# Shaping a nanobody against a SigE family sigma factor

The binder covers a mostly helical surface of a SigE family RNA polymerase sigma factor from Acidimicrobiia, where aromatic and aliphatic side chains lie among charged groups and nearby loops. All structures and binding effects described here are predicted by computer, and none has been measured in a laboratory.

Target sequence: MTIPCEDPRSAAEDGHAREPSSFDRFFRDQYPTTVRLAHLLTGSNAIAEELAQDAFAQIYRRFDTIREPRPYLRATTVNVCRNWHRRRTREVDRFRRHGATTTDASDPVDELIDIIADLSYRQRAVVVMRYWLDLSEADIAQALECRPGTVKSLHSRALAAIRKELP

Starting nanobody: QVQLVESGGGLVQAGGSLRLSCAASGSALFLLRSGWYRQAPGKQRELVAAIRIRGSTDYADSVKGRFTLSRDNAKNTVYLQMNSLKPEDTAVYYCNVGLAGEYWGQGTQVTVSS

In silico complex, binder last:
């Protein structure tokens, strides 16, 4: 005896026929930017998609209760990428990564990856969070589990290193 | 929290010049793409000029040779020098800054009379 399949059109879907949910709209709007943020943090496009999807899955469970979903998503993405970084001591995966020499120079994400390629992970993370996410030193310090003075030092050294590479 | 302060717009006769400025605070401009867009009444906003992080510039075909975009990293400011202005350059000009272009100025009116 086979169990009948559920009607694919649930009562909720029938009540909102052909209209995407607010999460679906949020996902479509934010996915490219979130993947790019994760790409900047990890240096790997392949890992970036996996981590971005993990971040969206985490936010999905709470989406209707989150007042400001875009800042929350960005913070979640930063945390997921940080956890990936901690685990990658088992991997030989440099930031600049396989195939980086063929990147599209007009893409802002690829341009920044190239400029920050020689920074340490923590220096790179500070630059990305400060300038991509506009986070405070205190928020960056919490995300990196270091003191605010360390964030200030990482920031200053990162900017000095980058400034040497620019006209 | 990037804040943008635009200046330099106004009324000018055809053939004249204006210099637009956009000063950024709360960010290091040399780490961001920056530039100018414009929107004429009844038209879509269009790119005028942009400068990449590494300093290369792009211009709309309609302004090449007349407009020059430059960046002063010490002052955290991007400039648009507009020469040989034409009535069709009349628009609101917007400074645009960010890795994904997420920060916009409030706009400055440029009006070119014939």
């Amino acid at each position: 005896m086979t169990i009948p399949c559920e009607d694919p059109r649930s009562a909720a879907e029938d009540g909102h026929a052909r209209e995407p949910s607010s999460f679906d709209r949020f996902f479509r709007d934010q996915y490219p930017t979130t993947v790019r943020l994760a790409h900047l943090l990890t240096g790997s496009n392949a890992i970036a998609e996996e981590l971005a999807q993990d971040a969206f899955a985490q936010i999905y469970r709470r989406f209707d209760t989150i007042r400001e979903p875009r800042p929350y998503l960005r913070a979640t993405t930063v945390n997921v990428c940080r956890n990936w970084h901690r685990r990658r001591t088992r991997e030989v995966d440099r930031f600049r990564r396989h195939g980086a020499t063929t990147t599209d120079a007009s893409d802002p994400v690829d341009e920044l990856i190239d400029i920050i390629a020689d920074l340490s992970y923590r220096q790179r993370a500070v630059v990305v969070m400060r300038y991509w996410l506009d986070l405070s030193e205190a928020d960056i310090a919490q995300a990196l589990e270091c003191r605010p003075g360390t964030v200030k030092s990482l920031h200053s050294r990162a900017l000095a290193a980058i400034r040497k590479e620019l006209p | 929290q990037v804040q943008l302060v635009e200046s330099g717009g106004g009324l000018v006769q055809a053939g004249g010049s204006l210099r637009l400025s956009c000063a950024a605070s709360g960010s290091a401009l040399f780490l961001l793409r920056s530039g100018w867009y414009r929107q004429a009444p009844g038209k879509q906003r269009e790119l005028v000029a942009a400068i990449r992080i590494r300093g290369s510039t792009d211009y709309a075909d309609s302004v090449k040779g007349r407009f020059t975009l430059s960046r002063d990293n010490a002052k955290n400011t991007v400039y648009l020098q507009m020469n040989s202005l034409k009535p069709e350059d009349t628009a609101v000009y917007y400074c645009n800054v960010g890795l994904a272009g997420e920060y916009w100025g409030q706009g400055t009116q440029v009006t070119v009379s014939s």

Residues are numbered sequentially along each chain, without an antibody numbering scheme. At the outset, the binder's CDR1 loop lies on the target's Tyr131, Leu159 and Ile162, CDR2 meets Glu111, Asp114 and Ile115, and CDR3 rests on Leu112, Tyr131 and Trp132. Each mutant is compared with the parent sequence, meaning the best design up to that point.

## CDR2 and the target's aromatic patch

What does tyrosine in place of the binder's Arg52 do, given that the arginine only grazes the target's Ala105, Ser106 and Glu111? The mutant is predicted to bind worse, and it has no reliable placement on the target. Losing a positive charge near Glu111 may matter more than such light contact suggests.

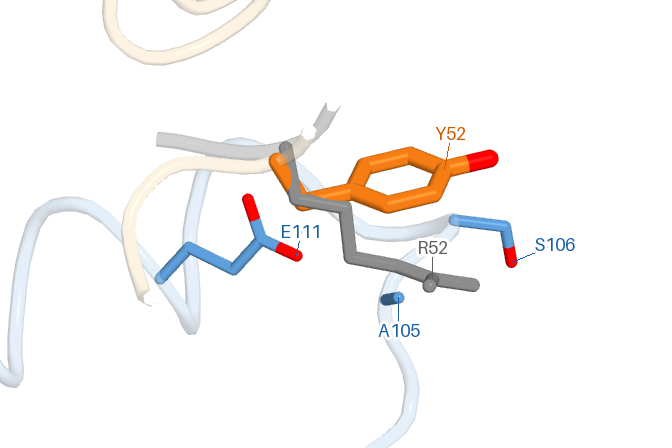
Tyrosine in place of Arg52 near Ala105, Ser106 and Glu111, with the old side chain gray, the new one orange and target residues blue. These views use one predicted model apiece and draw its polar contacts as dashes; only those that persist from model to model count as bonds in the text.

The binder's Ser27 and Ala28 lie against the target's Tyr131, and its Leu99 against Leu112, Tyr131 and Trp132. How do glycine in place of Ser27, lysine in place of Ala28 and isoleucine in place of Leu99 fare together? They underperform in silico. The complex is uncertain, and any of these changes could disturb the packing around Tyr131.

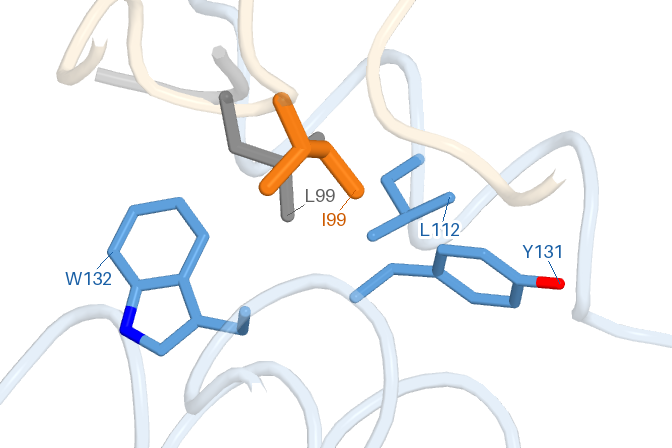
Isoleucine in place of Leu99, overlaid on the parent pose beside the target's Leu112, Tyr131 and Trp132.

What about isoleucine in place of the binder's Leu32, which just brushes the target's Tyr131? Predicted binding is worse, with no convincing pose. That faint contact does not explain the result, though branching closer to the backbone might alter the shape of CDR1.

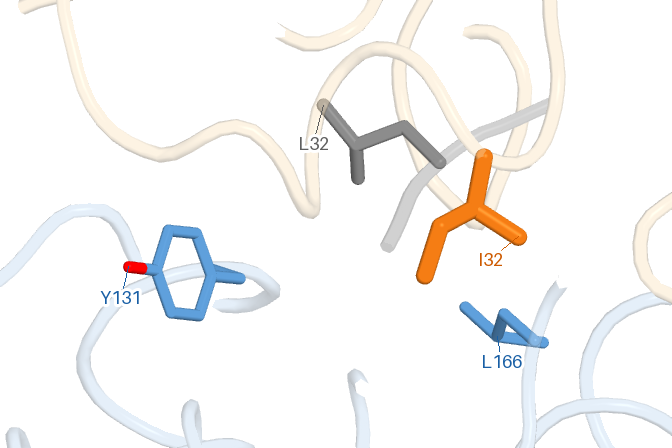
Isoleucine in place of Leu32, overlaid on the parent pose near the target's Tyr131 and Leu166.

The binder's Ala28 touches the target's Tyr131, Phe30 nestles among Leu159, Ile162, Arg163 and Leu166, and Arg54 lies on Ile115 while forming a salt bridge with Asp114. What follows from valine in place of Ala28, arginine in place of Phe30 and aspartate in place of Arg54? The combination is predicted to bind worse and yields no dependable structure. Aspartate facing Asp114 could be repelled, but its effect is not isolated.

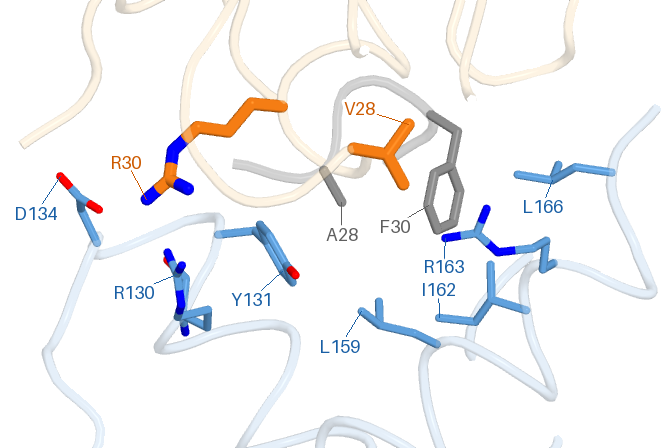
Arginine in place of Phe30 and valine in place of Ala28, overlaid on the parent pose near the target's Tyr131, Leu159, Ile162 and Arg163.

How does asparagine in place of the binder's Arg52 fare at the fringe of the target's Ala105, Ser106 and Glu111? It underperforms in silico, leaving the binding mode unresolved. Both a small amide and a large ring have now lost ground here, suggesting that arginine's charge or flexible reach is useful.

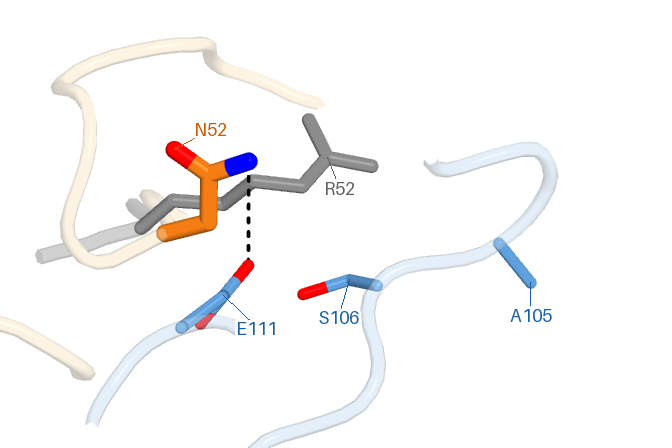
Asparagine in place of Arg52, near the target's Ala105, Ser106 and Glu111.

Consider isoleucine in place of Arg52, proline in place of Leu99 and asparagine in place of Ala100. With the old binder residues lying by the target's Glu111, on the Leu112–Tyr131–Trp132 patch and on Trp132, respectively, what happens? Binding is predicted to worsen, and no trustworthy pose emerges. The lost charge or a proline-constrained CDR3 could each contribute.

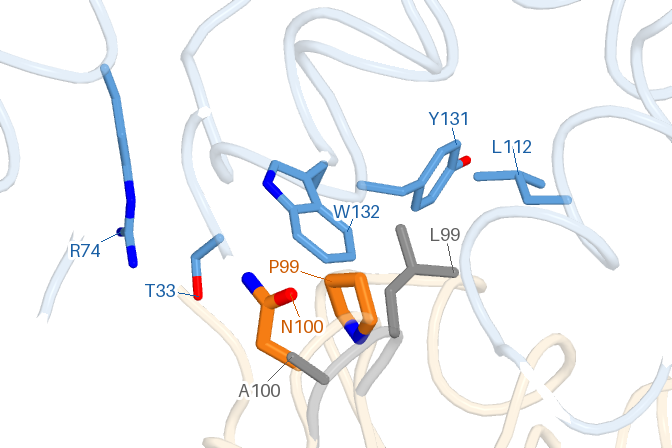
Proline in place of Leu99 and asparagine in place of Ala100, overlaid on the parent pose near the target's Leu112, Tyr131 and Trp132.

## CDR1, CDR2 and the helices beneath them

What is the effect of valine in place of the binder's Phe30, whose ring sits against the target's Leu159, Ile162, Arg163 and Leu166? This mutant is predicted to bind worse and cannot be placed with confidence. Valine may be too short to fill that surface or make useful contacts elsewhere.

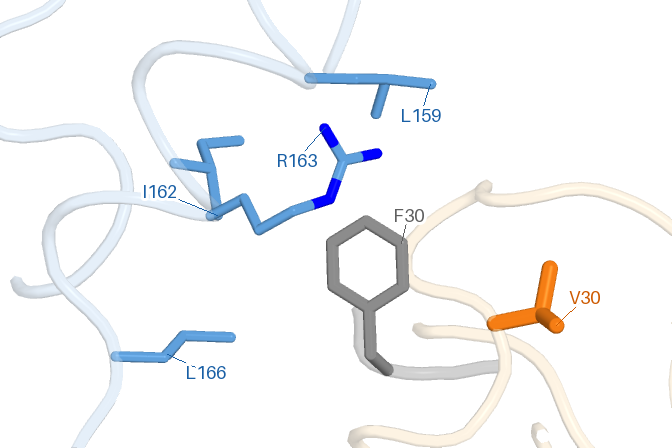
Valine in place of Phe30, beside the target's Leu159, Ile162, Arg163 and Leu166.

The binder's Ser27 and Leu31 contact the target's Tyr131, Leu31 also reaches Leu159 and Ile162, and Leu32 skims Tyr131. How do arginine in place of Ser27, tyrosine in place of Leu31 and aspartate in place of Leu32 compare? Together they underperform in silico, without a settled pose. Extra bulk and charge may fit this largely nonpolar patch poorly, though no single change can be blamed.

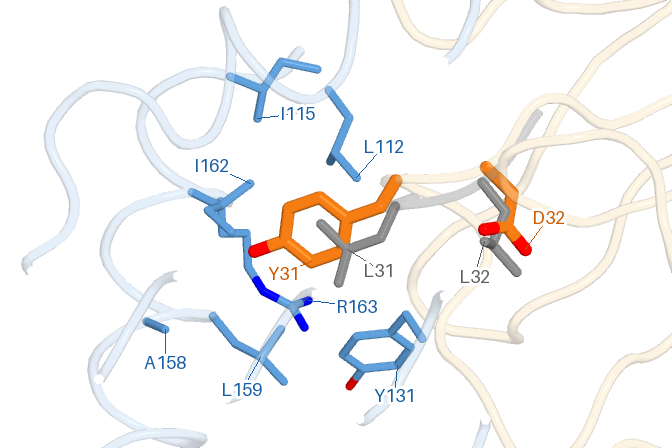
Tyrosine in place of Leu31 and aspartate in place of Leu32, overlaid on the parent pose near the target's Tyr131, Leu159 and Ile162.

What does arginine in place of the binder's Phe30 do alone, replacing the ring on the target's Leu159, Ile162, Arg163 and Leu166? Predicted binding is about the same, so the parent sequence stays. Arg30 forms a salt bridge with the target's Asp134 but comes near the like-charged Arg130, while the binder's Arg54 gains a bridge to Glu165. These new pairings may offset the lost packing.

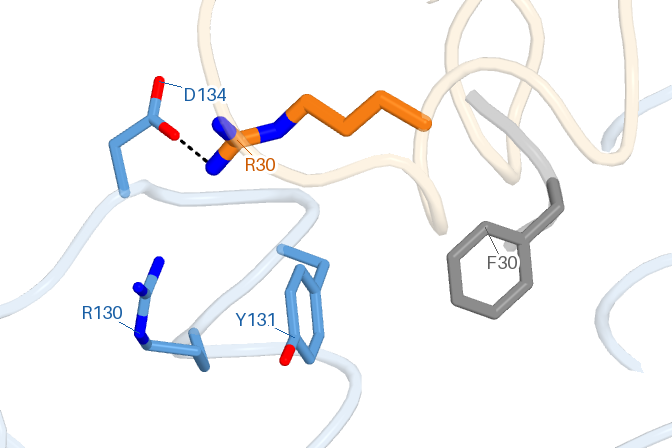
Arginine in place of Phe30 near the target's Arg130, Tyr131 and Asp134, with the parent overlaid on the new pose.

In CDR2, Arg52 grazes the target's Glu111, Ile53 contacts Glu111 and Ile115, and Arg54 pairs with Asp114. What comes of glutamate in place of Arg52, lysine in place of Ile53 and methionine in place of Arg54? The mutant is predicted to bind worse, and its position is unclear. The loop's reduced positive charge probably suits this acidic surface less well.

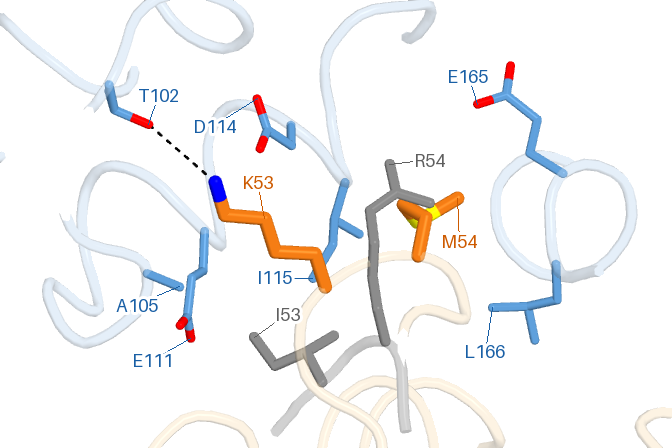
Methionine in place of Arg54 and lysine in place of Ile53, near the target's Glu111, Asp114 and Ile115.

And aspartate in place of the binder's Ala28, which rests on the target's Tyr131? It outperforms in silico and becomes the parent sequence. Asp28 keeps the packing and adds a hydrogen bond to Tyr131, a likely source of the gain. Elsewhere, the binder's Arg33 hydrogen-bonds to the backbone of the target's Ala105, and Arg54 reaches Leu166.

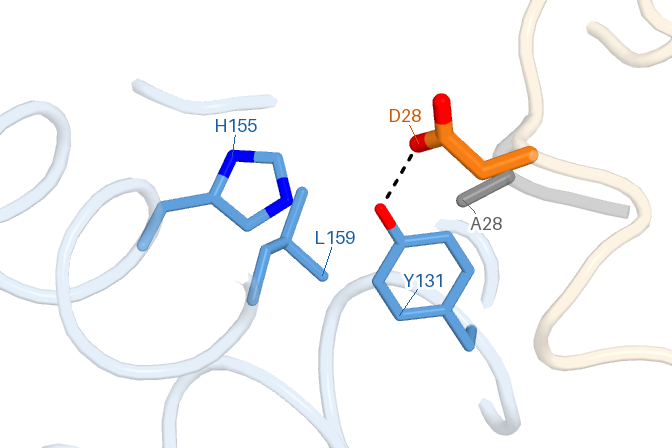
Aspartate in place of Ala28, near the target's Tyr131, His155 and Leu159.

## CDR3 and the acidic flank

The binder's Asp58 and Gly101 have no lasting target contact, and its Ala100 now only brushes Trp132. What do asparagine in place of Asp58, glycine in place of Ala100 and arginine in place of Gly101 bring? This mutant is predicted to bind better, and all three changes are carried forward. Gly100 and Arg101 touch the target's Trp132 only lightly, and Asn58 stays clear. The binder's Arg52 and Ser56 gain contacts with the target's Asp104, so the benefit may be indirect and cannot be assigned to one change.

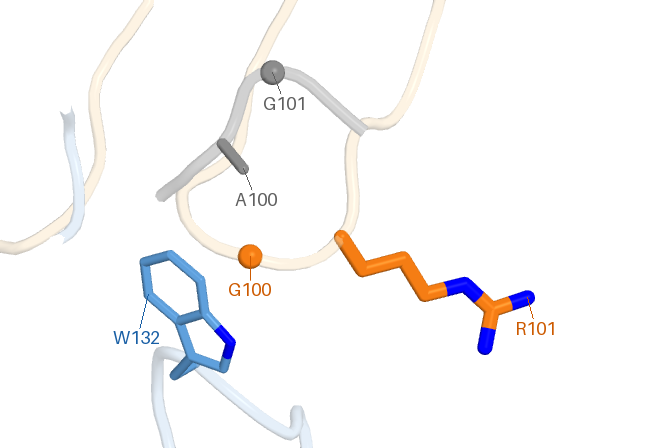
Glycine in place of Ala100 and arginine in place of Gly101 near the target's Trp132, with the parent overlaid on the new pose.

The binder's Arg54 now pairs with the target's Asp114, lies on Ile115 and Leu166, and hydrogen-bonds to the Glu165 backbone. What does tyrosine in place of Arg54 do? It underperforms in silico. Tyr54 packs widely and hydrogen-bonds to Glu111 and Asp114, but the salt bridge goes, as does packing by the binder's Asp28 and Leu32 on Tyr131. Neutral contacts apparently do not make up for the charge.

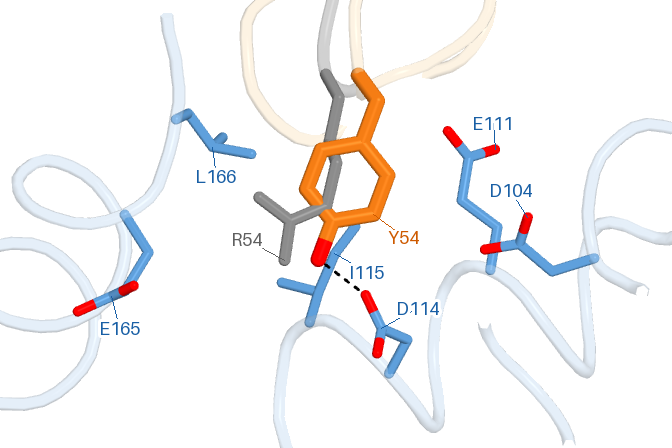
Tyrosine in place of Arg54, among the target's Glu111, Asp114, Ile115, Glu165 and Leu166.

How does serine in place of the binder's Leu99 fare, where the leucine meets the target's Pro108, Leu112 and Trp132? It is predicted to bind far worse. Ser99 still touches Trp132 and hydrogen-bonds to the Tyr131 backbone, but no longer reaches Pro108 or Leu112. The binder's Arg33 also loses its hold on Ala105, Ser106 and Pro108. Leucine's nonpolar bulk probably helps seat this whole region.

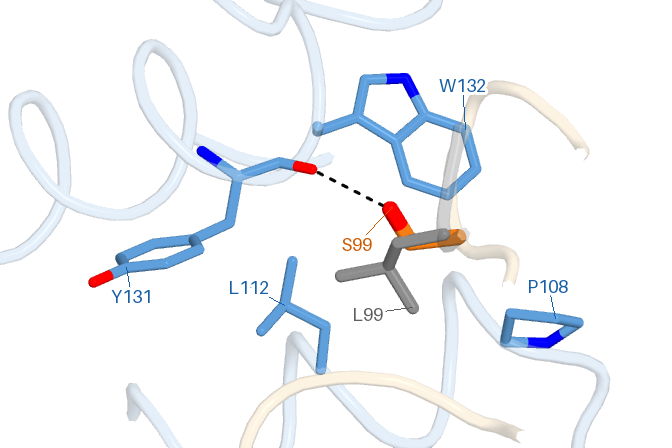
Serine in place of Leu99, near the target's Pro108, Leu112, Tyr131 and Trp132.

## CDR1 and CDR2 at the charged rim

The binder's Ser27 skims the target's Arg130 and Tyr131, Arg54 bridges to Asp114, and Ser56 hydrogen-bonds to Asp104. What results from tryptophan in place of Ser27, histidine in place of Arg54 and lysine in place of Ser56? The trio underperforms by a wide margin in silico. Trp27 settles on Arg130, Tyr131 and Asp134, but His54 only grazes Glu111 and Lys56 has no stable partner. The losses in CDR2 plausibly outweigh the new packing.

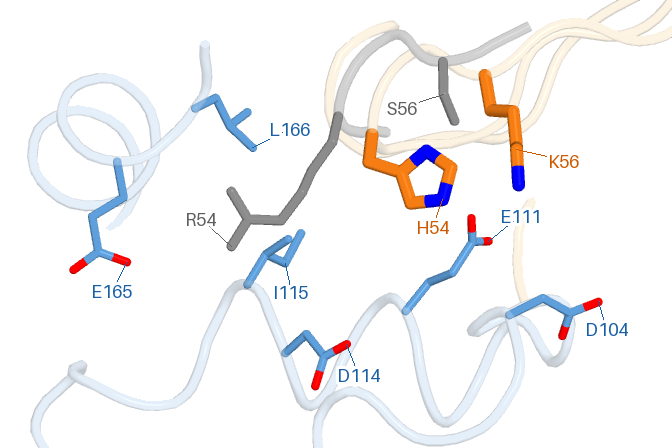
Histidine in place of Arg54 and lysine in place of Ser56, near the target's Asp104, Glu111 and Asp114.

Next come leucine in place of Ser27, glutamate in place of Phe30 and asparagine in place of Arg33. The binder's serine brushes the target's Tyr131, its phenylalanine covers Leu159, Ile162, Arg163 and Leu166, and its arginine holds Ala105, Ser106, Pro108 and Glu111. How does the mutant compare? Predicted binding is much worse. Leu27 lies on Tyr131 and Glu30 pairs with Arg163, but Glu30 leaves Leu159 and Ile162, Asn33 keeps only a hydrogen bond to Glu111, and the binder's Asp28 loses Tyr131. These losses may share responsibility.

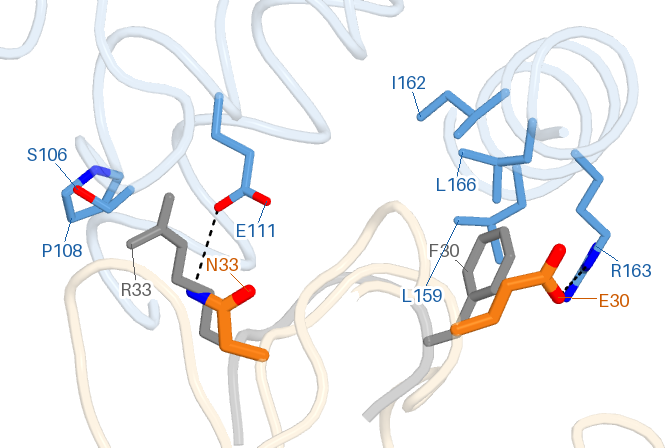
Glutamate in place of Phe30 and asparagine in place of Arg33, near the target's Pro108, Glu111, Leu159 and Arg163.

What about aspartate in place of the binder's Ser27, which hardly touches the target's Arg130 and Tyr131? The mutant is predicted to bind better and becomes the parent sequence. Asp27 forms a salt bridge with the target's Arg163, and CDR1 rearranges: Asp28 gives up its hydrogen bond to Tyr131 and makes a backbone one to Arg163, Leu29 settles on Tyr131, and Phe30 leaves Leu159. The charge pair may stabilize this new arrangement.

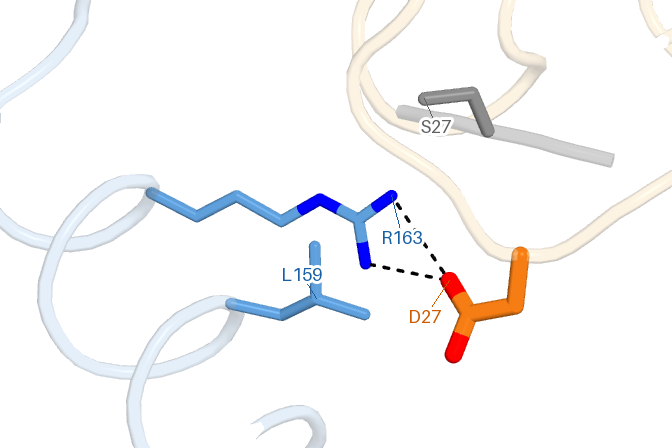
Aspartate in place of Ser27 near the target's Leu159 and Arg163, with the parent overlaid on the new pose.

The binder's Leu29 now lies on the target's Tyr131, Leu159 and Ile162, Arg54 bridges Asp114 and Glu165, and Ser56 hydrogen-bonds to Asp104. What happens with glycine in place of Leu29, leucine in place of Arg54 and leucine in place of Ser56? In silico the mutant underperforms severely, and no credible complex appears. Removing nonpolar packing and polar anchors at once is the likely cause.

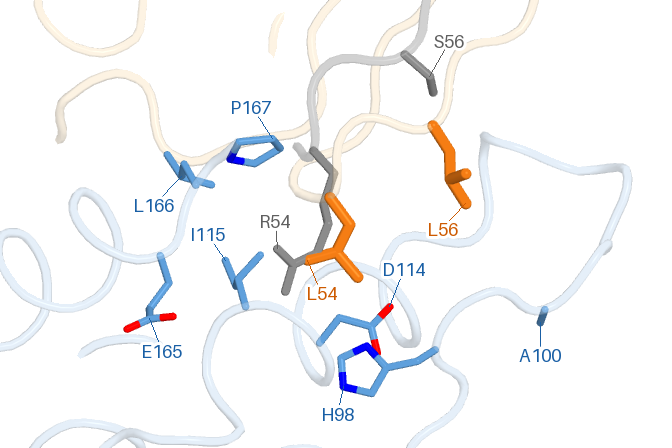
Leucine in place of both Arg54 and Ser56, near the target's Asp114, Ile115, Glu165 and Leu166.

## What this surface asks of a binder

The best design carries Asp27, Asp28, Asn58, Gly100 and Arg101. It is predicted to bind far better than the starting nanobody, with a confidently modelled interface.

Final sequence: QVQLVESGGGLVQAGGSLRLSCAASGDDLFLLRSGWYRQAPGKQRELVAAIRIRGSTNYADSVKGRFTLSRDNAKNTVYLQMNSLKPEDTAVYYCNVGLGREYWGQGTQVTVSS

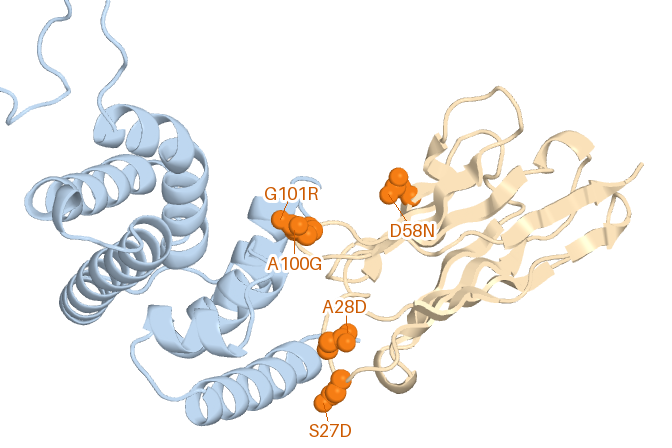
The final complex, with the target pale blue, the binder pale orange and side chains that differ from the start as orange spheres.

The predictions favor nonpolar packing around the target's Tyr131, supplied by the binder's Leu29, Phe30 and Leu99, with Leu29 extending to Leu159 and Ile162 and Ile53 covering Ile115. They also favor aspartates at binder positions 27 and 28, near the target's Arg163 and Tyr131.

Along the acidic rim, the models favor arginine. The binder's Arg33 and Arg52 meet Glu111, Arg54 bridges Asp114 and Glu165, and Arg101 pairs with Asp134, though positions 33 and 101 were never tested alone. Ser56 adds a hydrogen bond to the target's Asp104.

The predictions argue against replacing the binder's Arg52 or Arg54 with neutral residues, shrinking Leu99 to serine, or putting valine at position 30 or isoleucine at 32. A new hydrogen bond or extra packing is no guarantee of better predicted binding when existing anchors are lost.